Client: A tryptophan on one of the strands stands out at this site on the target, an N-acetyltransferase from an unclassified Streptomyces. The binder is a nanobody, and both chains are numbered sequentially.

Target: MPELQRLRPDHAPALLAFERENRAYFAASVPDRGDDYFTHFDALHAERLAEQAEGVCHFHLLVDPEGEILGRFNLVDVEDGAADLGFRMAEKATKRGLATTAVRRLCTLAATEYGLTALHASAALDNTASRTVLTRTGFAPTGEEVWLSDRPGLRYVLDIARRS

Starting binder: QVQLQESGGGLVQAGGSLRLSCAASGRSISDYAMGWFRQAPGKEREFVAAVGGKIPLTYYADSVKGRFTISRDNAKNTVFLQMNSLKPEDTAVYYCAGARRYSLYFPVGGKGYWGKGTQVTVSS

The predicted pose of the binder on its target:
């Protein structure tokens, strides 16, 4: 069973490999991070660890028993008992129900370990896979339309207060 | 509350350049992603460029890539759009927008996250 692990310093090599291997796949759904992201990866990783230590974000990786990273599952912009959920899966790990399971586990962690009462998310209109995961895990559209950089999307919300 | 004010628009000949500024007040923008959008007459508002907050990665619409450069000066609480090799198709009202801290999500509708816009007109 893949494990949802909180971000650590020693994740850096595997996470860099994950992002490199899936770069083209991810660019279909969100703008490409660009070469500068990969050039500065170690500094970016250190910055995320610092932000996690401050409690303004909670970053997680879905890791298989062999140590391969299957996906990223993050809570960002922690404020007033709420956070924004973002996630992405390795292409090879899609269509196995893993994202849905990981998001459910993260919602439980958010309520029980991080003390949150609500989660928000945004998904592009054309990102059917992410919207399906959000729906299956209980997120509901708020009706708010958004721009996700270069494309339109919808905002979603999930009340998690009852999980604590 | 952040308030955004664009400036630097105007009339310019095709092939020319303009630099737009977006001054923010009420809150530091240093940790926020910022972007530029534009709306031509009779068309929907469209994405032009964005720059990340703490890590200033940049993103561009294909139509402007290589011609436009977004930048920020956090000490001046200001975002810039350098527009080179302008074409008549770039004629639009240009809007500055703020996104939440770690996401590039920009709310549709002008409540609190959008400037009032600055007109750019590129003559042939």
């Amino acid at each position: 069973m893949p494990e949802l692990q909180r971000l650590r310093p020693d994740h850096a090599p595997a996470l860099l490999a994950f992002e490199r291997e899936n770069r083209a796949y991810f660019a279909a759904s969100v703008p490409d991070r660009g070469d500068d992201y990969f050039t500065h990866f170690d500094a970016l990783h250190a910055e995320r660890l610092a932000e996690q230590a401050e409690g303004v974000c909670h970053f997680h990786l879905l890791v298989d028993p062999e140590g391969e990273i299957l996906g990223r599952f993050n809570l960002v912009d922690v404020e007033d008992g709420a956070a924004d959920l973002g996630f992405r899966m390795a292409e090879k790990a899609t269509k196995r129900g893993l994202a849905t399971t990981a998001v459910r586990r993260l919602c439980t962690l958010a309520a029980t370990e991080y003390g949150l009462t609500a989660l928000h998310a945004s998904a592009a209109l054309d990102n059917t896979a992410s919207r399906t995961v959000l729906t299956r895990t209980g997120f509901a559209p708020t009706g708010e339309e958004v721009w996700l950089s270069d494309r339109p999307g919808l905002r979603y919300v999930l009340d998690i207060a009852r999980r604590s | 509350q952040v308030q955004l004010q664009e400036s630097g628009g105007g009339l310019v000949q095709a092939g020319g350049s303009l630099r737009l500024s977006c001054a923010a007040s009420g809150r530091s923008i240093s940790d926020y992603a910022m972007g530029w959008f534009r709306q031509a007459p009779g068309k929907e508002r469209e994405f032009v460029a964005a720059v990340g907050g703490k890590i200033p990665l940049t993103y561009y619409a294909d139509s402007v890539k290589g011609r436009f450069t977004i930048s920020r000066d956090n000490a001046k609480n200001t975002v810039f759009l350098q527009m080179n090799s302008l074409k008549p198709e770039d004629t639009a009202v240009y809007y500055c927008a703020g996104a939440r801290r770690y996401s590039l999500y920009f709310p549709v509708g002008g409540k609190g996250y959008w400037g009032k816009g600055t007109q750019v007109t590129v003559s042939s």

Consultant: Every structure and outcome here is computed, with no experiment to confirm it. Each round is compared with the parent, the best design so far.

Client: Binder Y59, in CDR2, rests against target P31. What is predicted for Y59→E?

Consultant: Decline. No reliable pose emerges, perhaps because a charged side chain replaces ring-against-proline packing poorly.

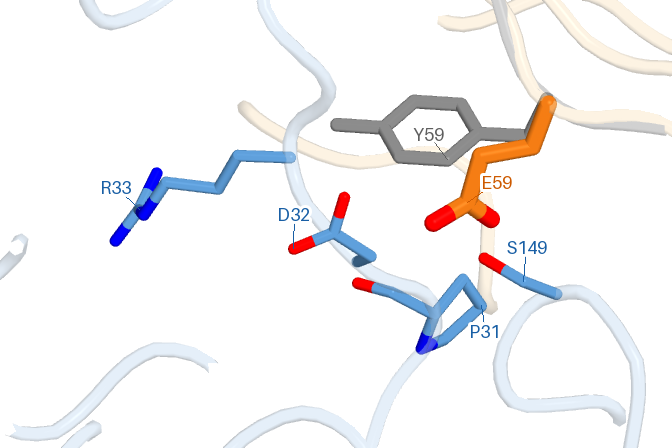
Y59→E laid onto the parent's pose near target P31, D32, R33 and S149, with the old side chain gray, the new orange and the target blue. Each close-up shows one of several predicted models, with close polar atoms joined by dashes; the text goes by what most predictions agree on, which may be fewer bonds.

Client: Binder P56, in CDR2, has no lasting target contact. How does P56→G affect predicted binding?

Consultant: It increases, making this the parent. Glycine makes no steady contact either, but binder I55 reaches target A43 and binder S103 reaches target D84, while binder L104 loses its backbone bond to target S149 and binder F106 its packing against target W147. A more flexible loop may settle better.

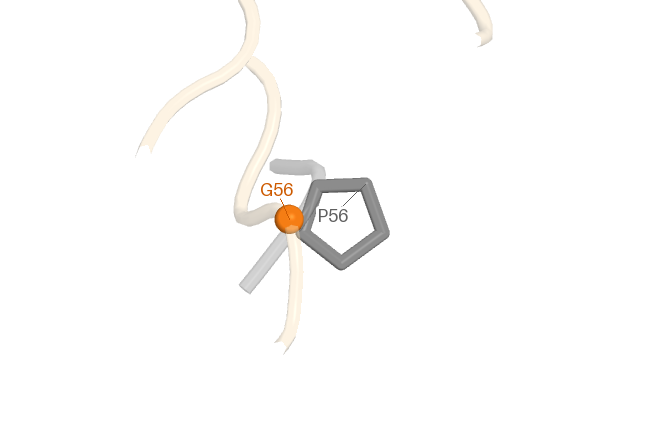
P56→G, with no target residue near enough to draw.

Client: Binder I55, in CDR2, lies against target helix residues A43, L44 and E47. Is modelled binding up, down or flat after I55→L?

Consultant: Down. Leucine keeps A43 and L44 but misses E47, so isoleucine's branching may fit the helix better.

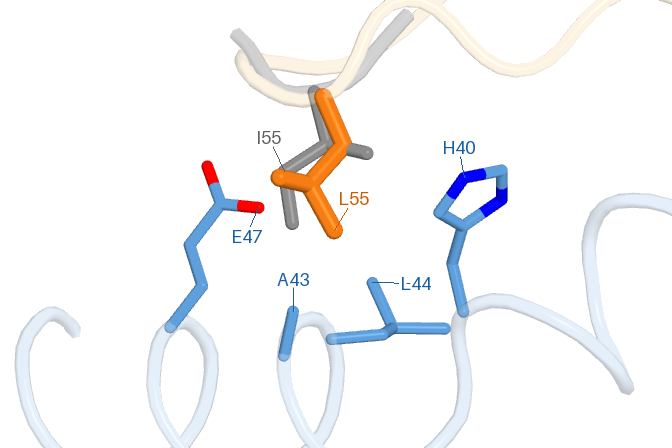
I55→L beside target H40, A43, L44 and E47.

Client: Binder K54, also in CDR2, now only grazes target E47. Is K54→F predicted to be favourable?

Consultant: No, unfavourable. The ring meets E47, but binder I55 loses target A43. A positive charge probably suits this acidic stretch better.

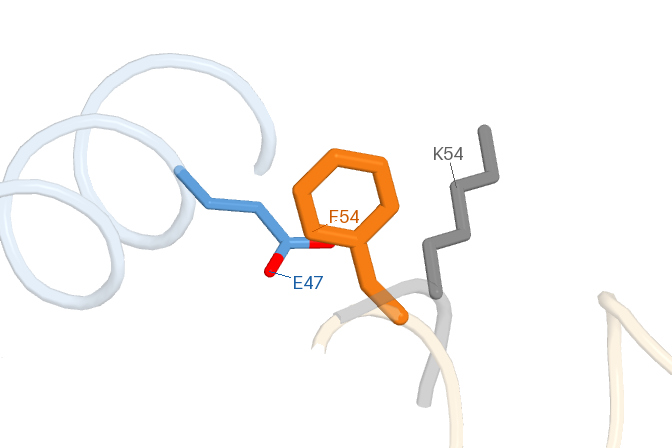
K54→F beside target E47.

Client: Binder L104, in CDR3, brushes target W147, L148 and S149. With L104→F, does predicted binding go down?

Consultant: No, it goes up, and this becomes the parent. The ring only skims W147, while binder K54 gains a hydrogen bond involving the backbone with target E47. The local contacts don't explain the gain.

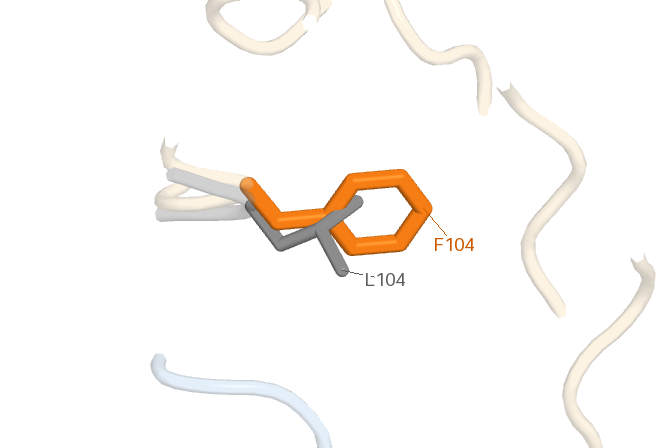
L104→F, with no target residue near enough to draw.

Client: Binder G52, in CDR2, has no steady contact. Binder V108, in CDR3, bonds backbone to backbone with target E145 and nestles against E145, V146 and W147. What is expected from G52→Y with V108→S?

Consultant: Decline. Tyrosine finds no steady partner, and serine keeps only a hydrogen bond to E145's backbone. The lost packing may matter, but this pair cannot separate the mutations.

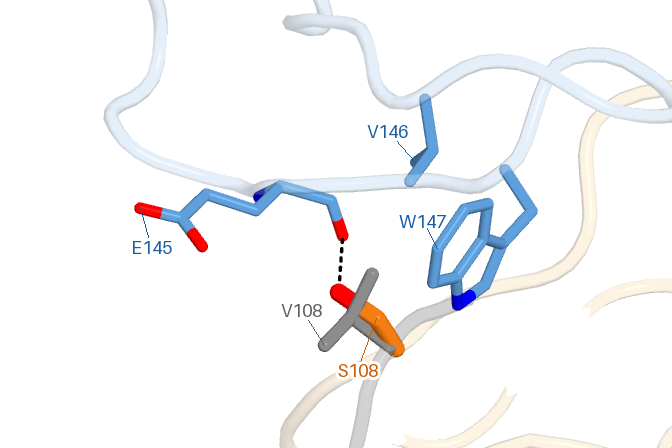
V108→S beside target E145, V146 and W147.

Client: What does V108→S alone, replacing that same strand-hugging valine, do to predicted binding?

Consultant: It decreases sharply. Serine again bonds to target E145's backbone without the packing, so the strand seems to want a nonpolar partner. The milder loss last round hints that binder Y52 compensated somewhat.

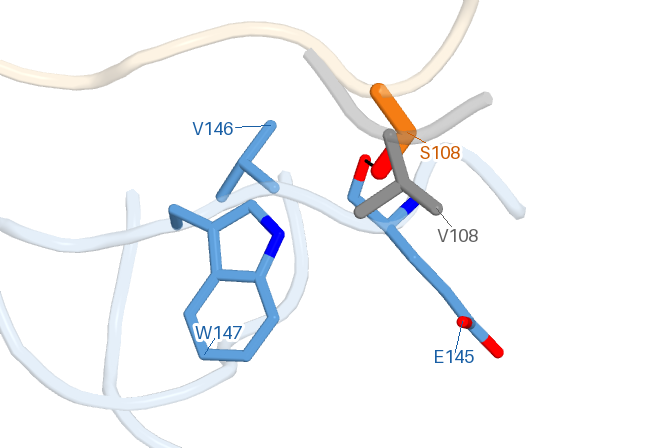
The single mutation V108→S near target E145, V146 and W147.

Client: Binder I55 now touches target H40, A43 and L44, and binder V108 lines the strand. Up, down or flat in the model for I55→V with V108→S?

Consultant: Far down. V55 keeps those contacts, and S108 behaves as before. Binder R101 gains a salt bridge to target E51, while binder Y105 loses its hydrogen bond to target R155. V108→S alone costs heavily, so I55→V is hard to judge.

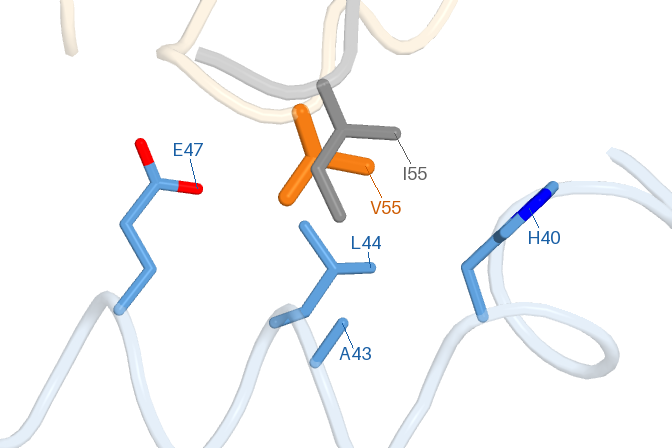
I55→V beside target H40, A43, L44 and E47.

Client: Binder L57, in CDR2, sits against target D36 and Y37. Is L57→P predicted to be favourable alongside V108→S, which removes the valine from the strand?

Consultant: No, strongly unfavourable. Proline meets target R33 instead, and serine again loses the packing. Binder Y59, R101 and Y102 gain contacts, while K54, I55 and S103 lose some. The serine could account for the drop, leaving proline's share unclear.

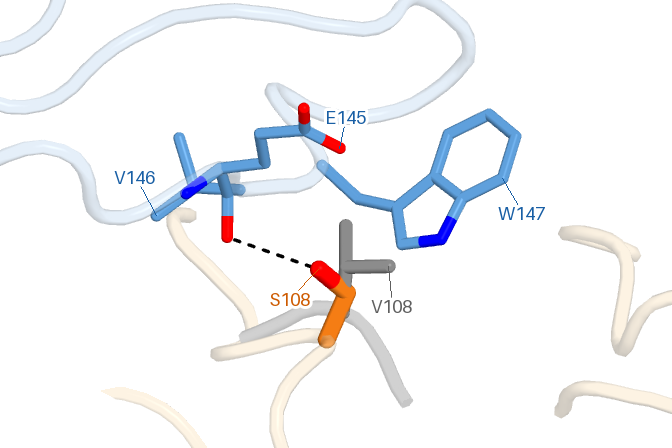
V108→S, from the pair with L57→P, near target E145, V146 and W147.

Client: Binder G52 still lacks a partner, and binder F104 skims target W147. With G52→V and F104→L, does expected binding fall?

Consultant: No, it rises, and both mutations enter the parent. V52 makes no steady contact, but binder L104 and Y59 now lean on target P31. Binder framework F47 trades packing against target D150 for a hydrogen bond involving the backbone. Binder R100 moves from target E79 to D84, and binder Y102 loses its bond to target D77. This design differs from the second round's only by V52, so valine seems to help, perhaps by shaping the loops.

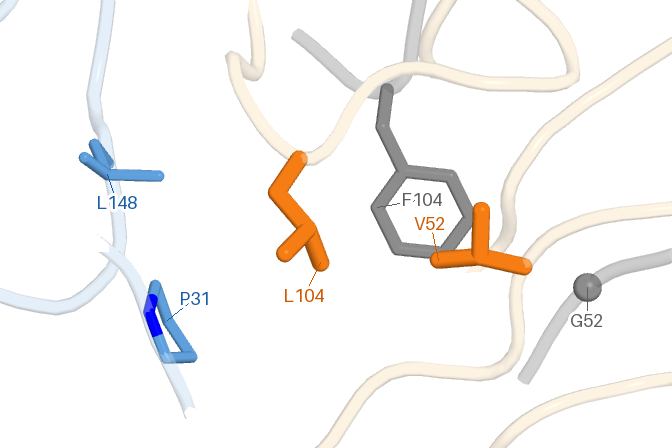
F104→L and G52→V, with target P31 and L148.

Client: Binder L57 now touches target D36, Y37 and L44. A verdict on the prediction on L57→F?

Consultant: Decline. The ring keeps Y37 and L44 but loses D36. Binder I55 leaves target A43, and binder R100 returns from target D84 to E79. The ring may be too bulky between these helices.

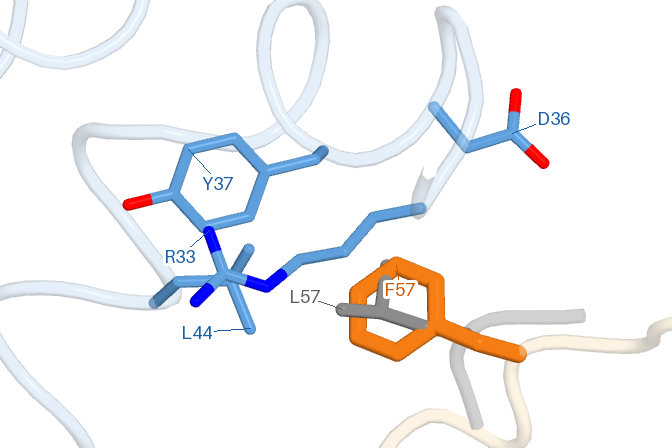
L57→F among target R33, D36, Y37 and L44.

Client: Binder K54 lies against target E47. How does K54→E affect computed binding?

Consultant: It decreases. Glutamate puts a negative charge near E47, and repulsion is the likely cost. As with phenylalanine here, binder I55 loses target A43.

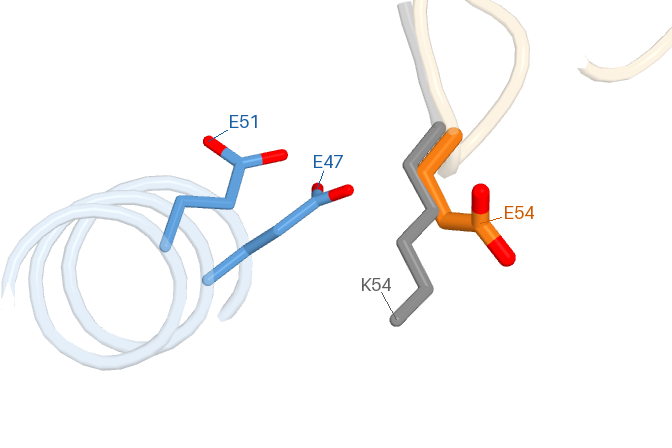
K54→E near target E47 and E51.

Client: Binder L104 leans on target P31. Is predicted binding up, down or flat after L104→P?

Consultant: Far down. The pose shifts, and proline only grazes target P31, R33 and R88. Binder F37 and R100 gain contacts, but F47, K54 and Y59 lose their holds on target D150, E47 and P31, respectively. Proline's constrained backbone may distort CDR3.

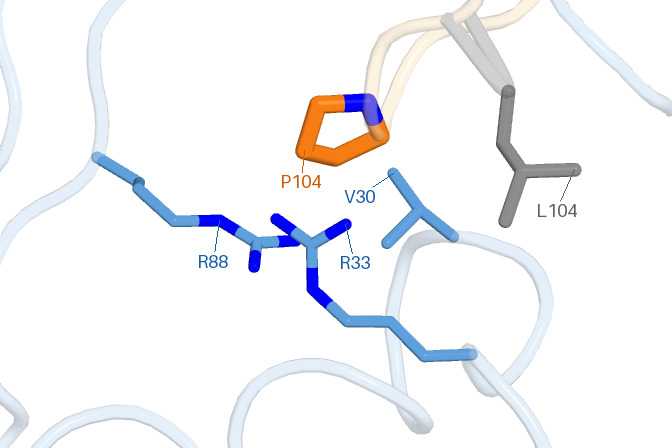
L104→P, with the parent laid onto the new pose, near target V30, R33 and R88.

Client: Binder F106, in CDR3, bonds backbone to backbone with target W147. Is F106→L expected to be favourable?

Consultant: No, strongly unfavourable, and the pose becomes uncertain. Leucine could make the same backbone bond, so the ring may be holding the loop in shape.

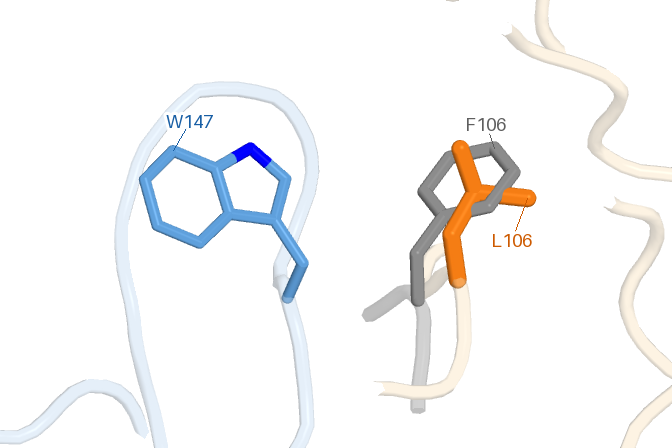
F106→L beside target W147.

Client: Binder L57 touches target D36, Y37 and L44, and binder L104 touches target P31. Does modelled binding go down with L57→Y and L104→V?

Consultant: Yes, it drops. Tyrosine moves to target R33 and valine to target L148, while binder F47, I55 and R100 lose contacts. Both mutated positions abandon their partners, so neither can be singled out.

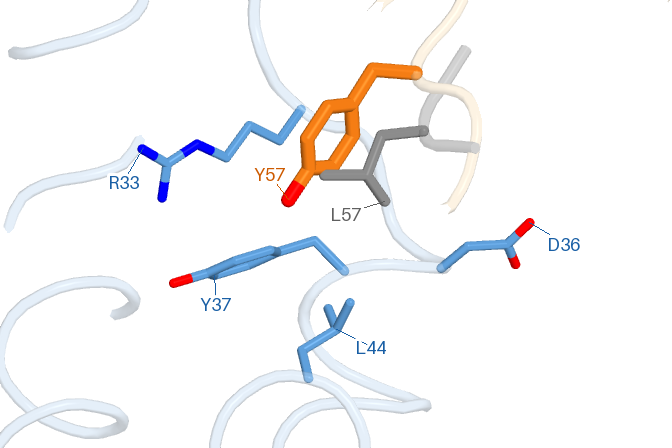
L57→Y among target R33, D36, Y37 and L44.

Client: What is predicted for L104→F on this parent, where the leucine meets target P31?

Consultant: Decline, and a large one. The ring goes to target S149, and binder Y59 also loses P31. Binder F47 and R100 revert to their earlier contacts, and binder Y102 touches target D77. This mutation helped alongside binder G52, so the preferred side chain apparently depends on position 52.

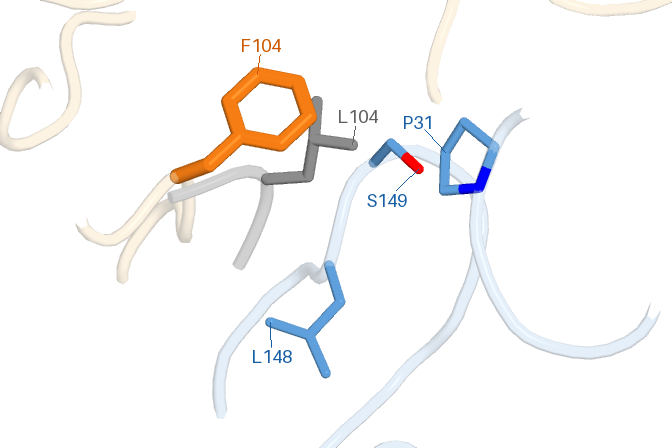
L104→F near target P31, L148 and S149.

Client: Which design comes out best, and what does this target want?

Consultant: The tenth round's, which carries P56→G and G52→V. It has a confidently modelled interface and is predicted to bind far better than the start.

Its sequence: QVQLQESGGGLVQAGGSLRLSCAASGRSISDYAMGWFRQAPGKEREFVAAVVGKIGLTYYADSVKGRFTISRDNAKNTVFLQMNSLKPEDTAVYYCAGARRYSLYFPVGGKGYWGKGTQVTVSS

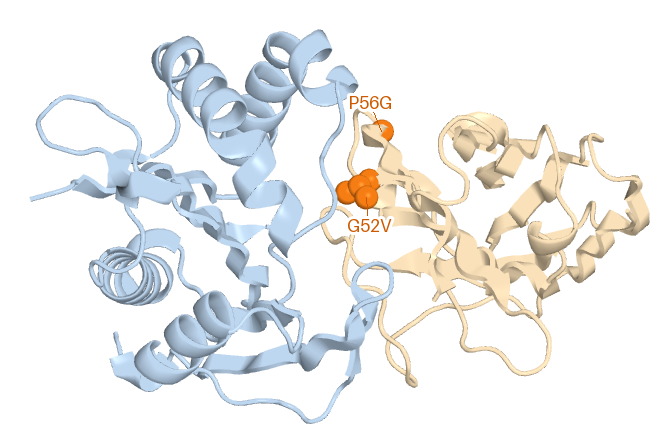
The final complex, target pale blue and binder pale orange, with side chains that differ from the start as orange spheres.

Consultant: The predictions favor CDR3 pairing with the target's E145–W147 strand, with aromatic F106 and nonpolar V108. Against the target's helices they favor positive K54 and aliphatic I55 and L57. At target P31 they favor binder Y59 and L104, the latter together with V52, and flexible G56 helps indirectly. Binder R100, R101 and Y102 supply polar contacts to target D84, D77 and E51, though none is varied here.

They disfavor acids at binder 54 or 59, phenylalanine at 54 or 57, leucine at 55 or 106, serine at 108, and proline at 104, or phenylalanine there once V52 is present.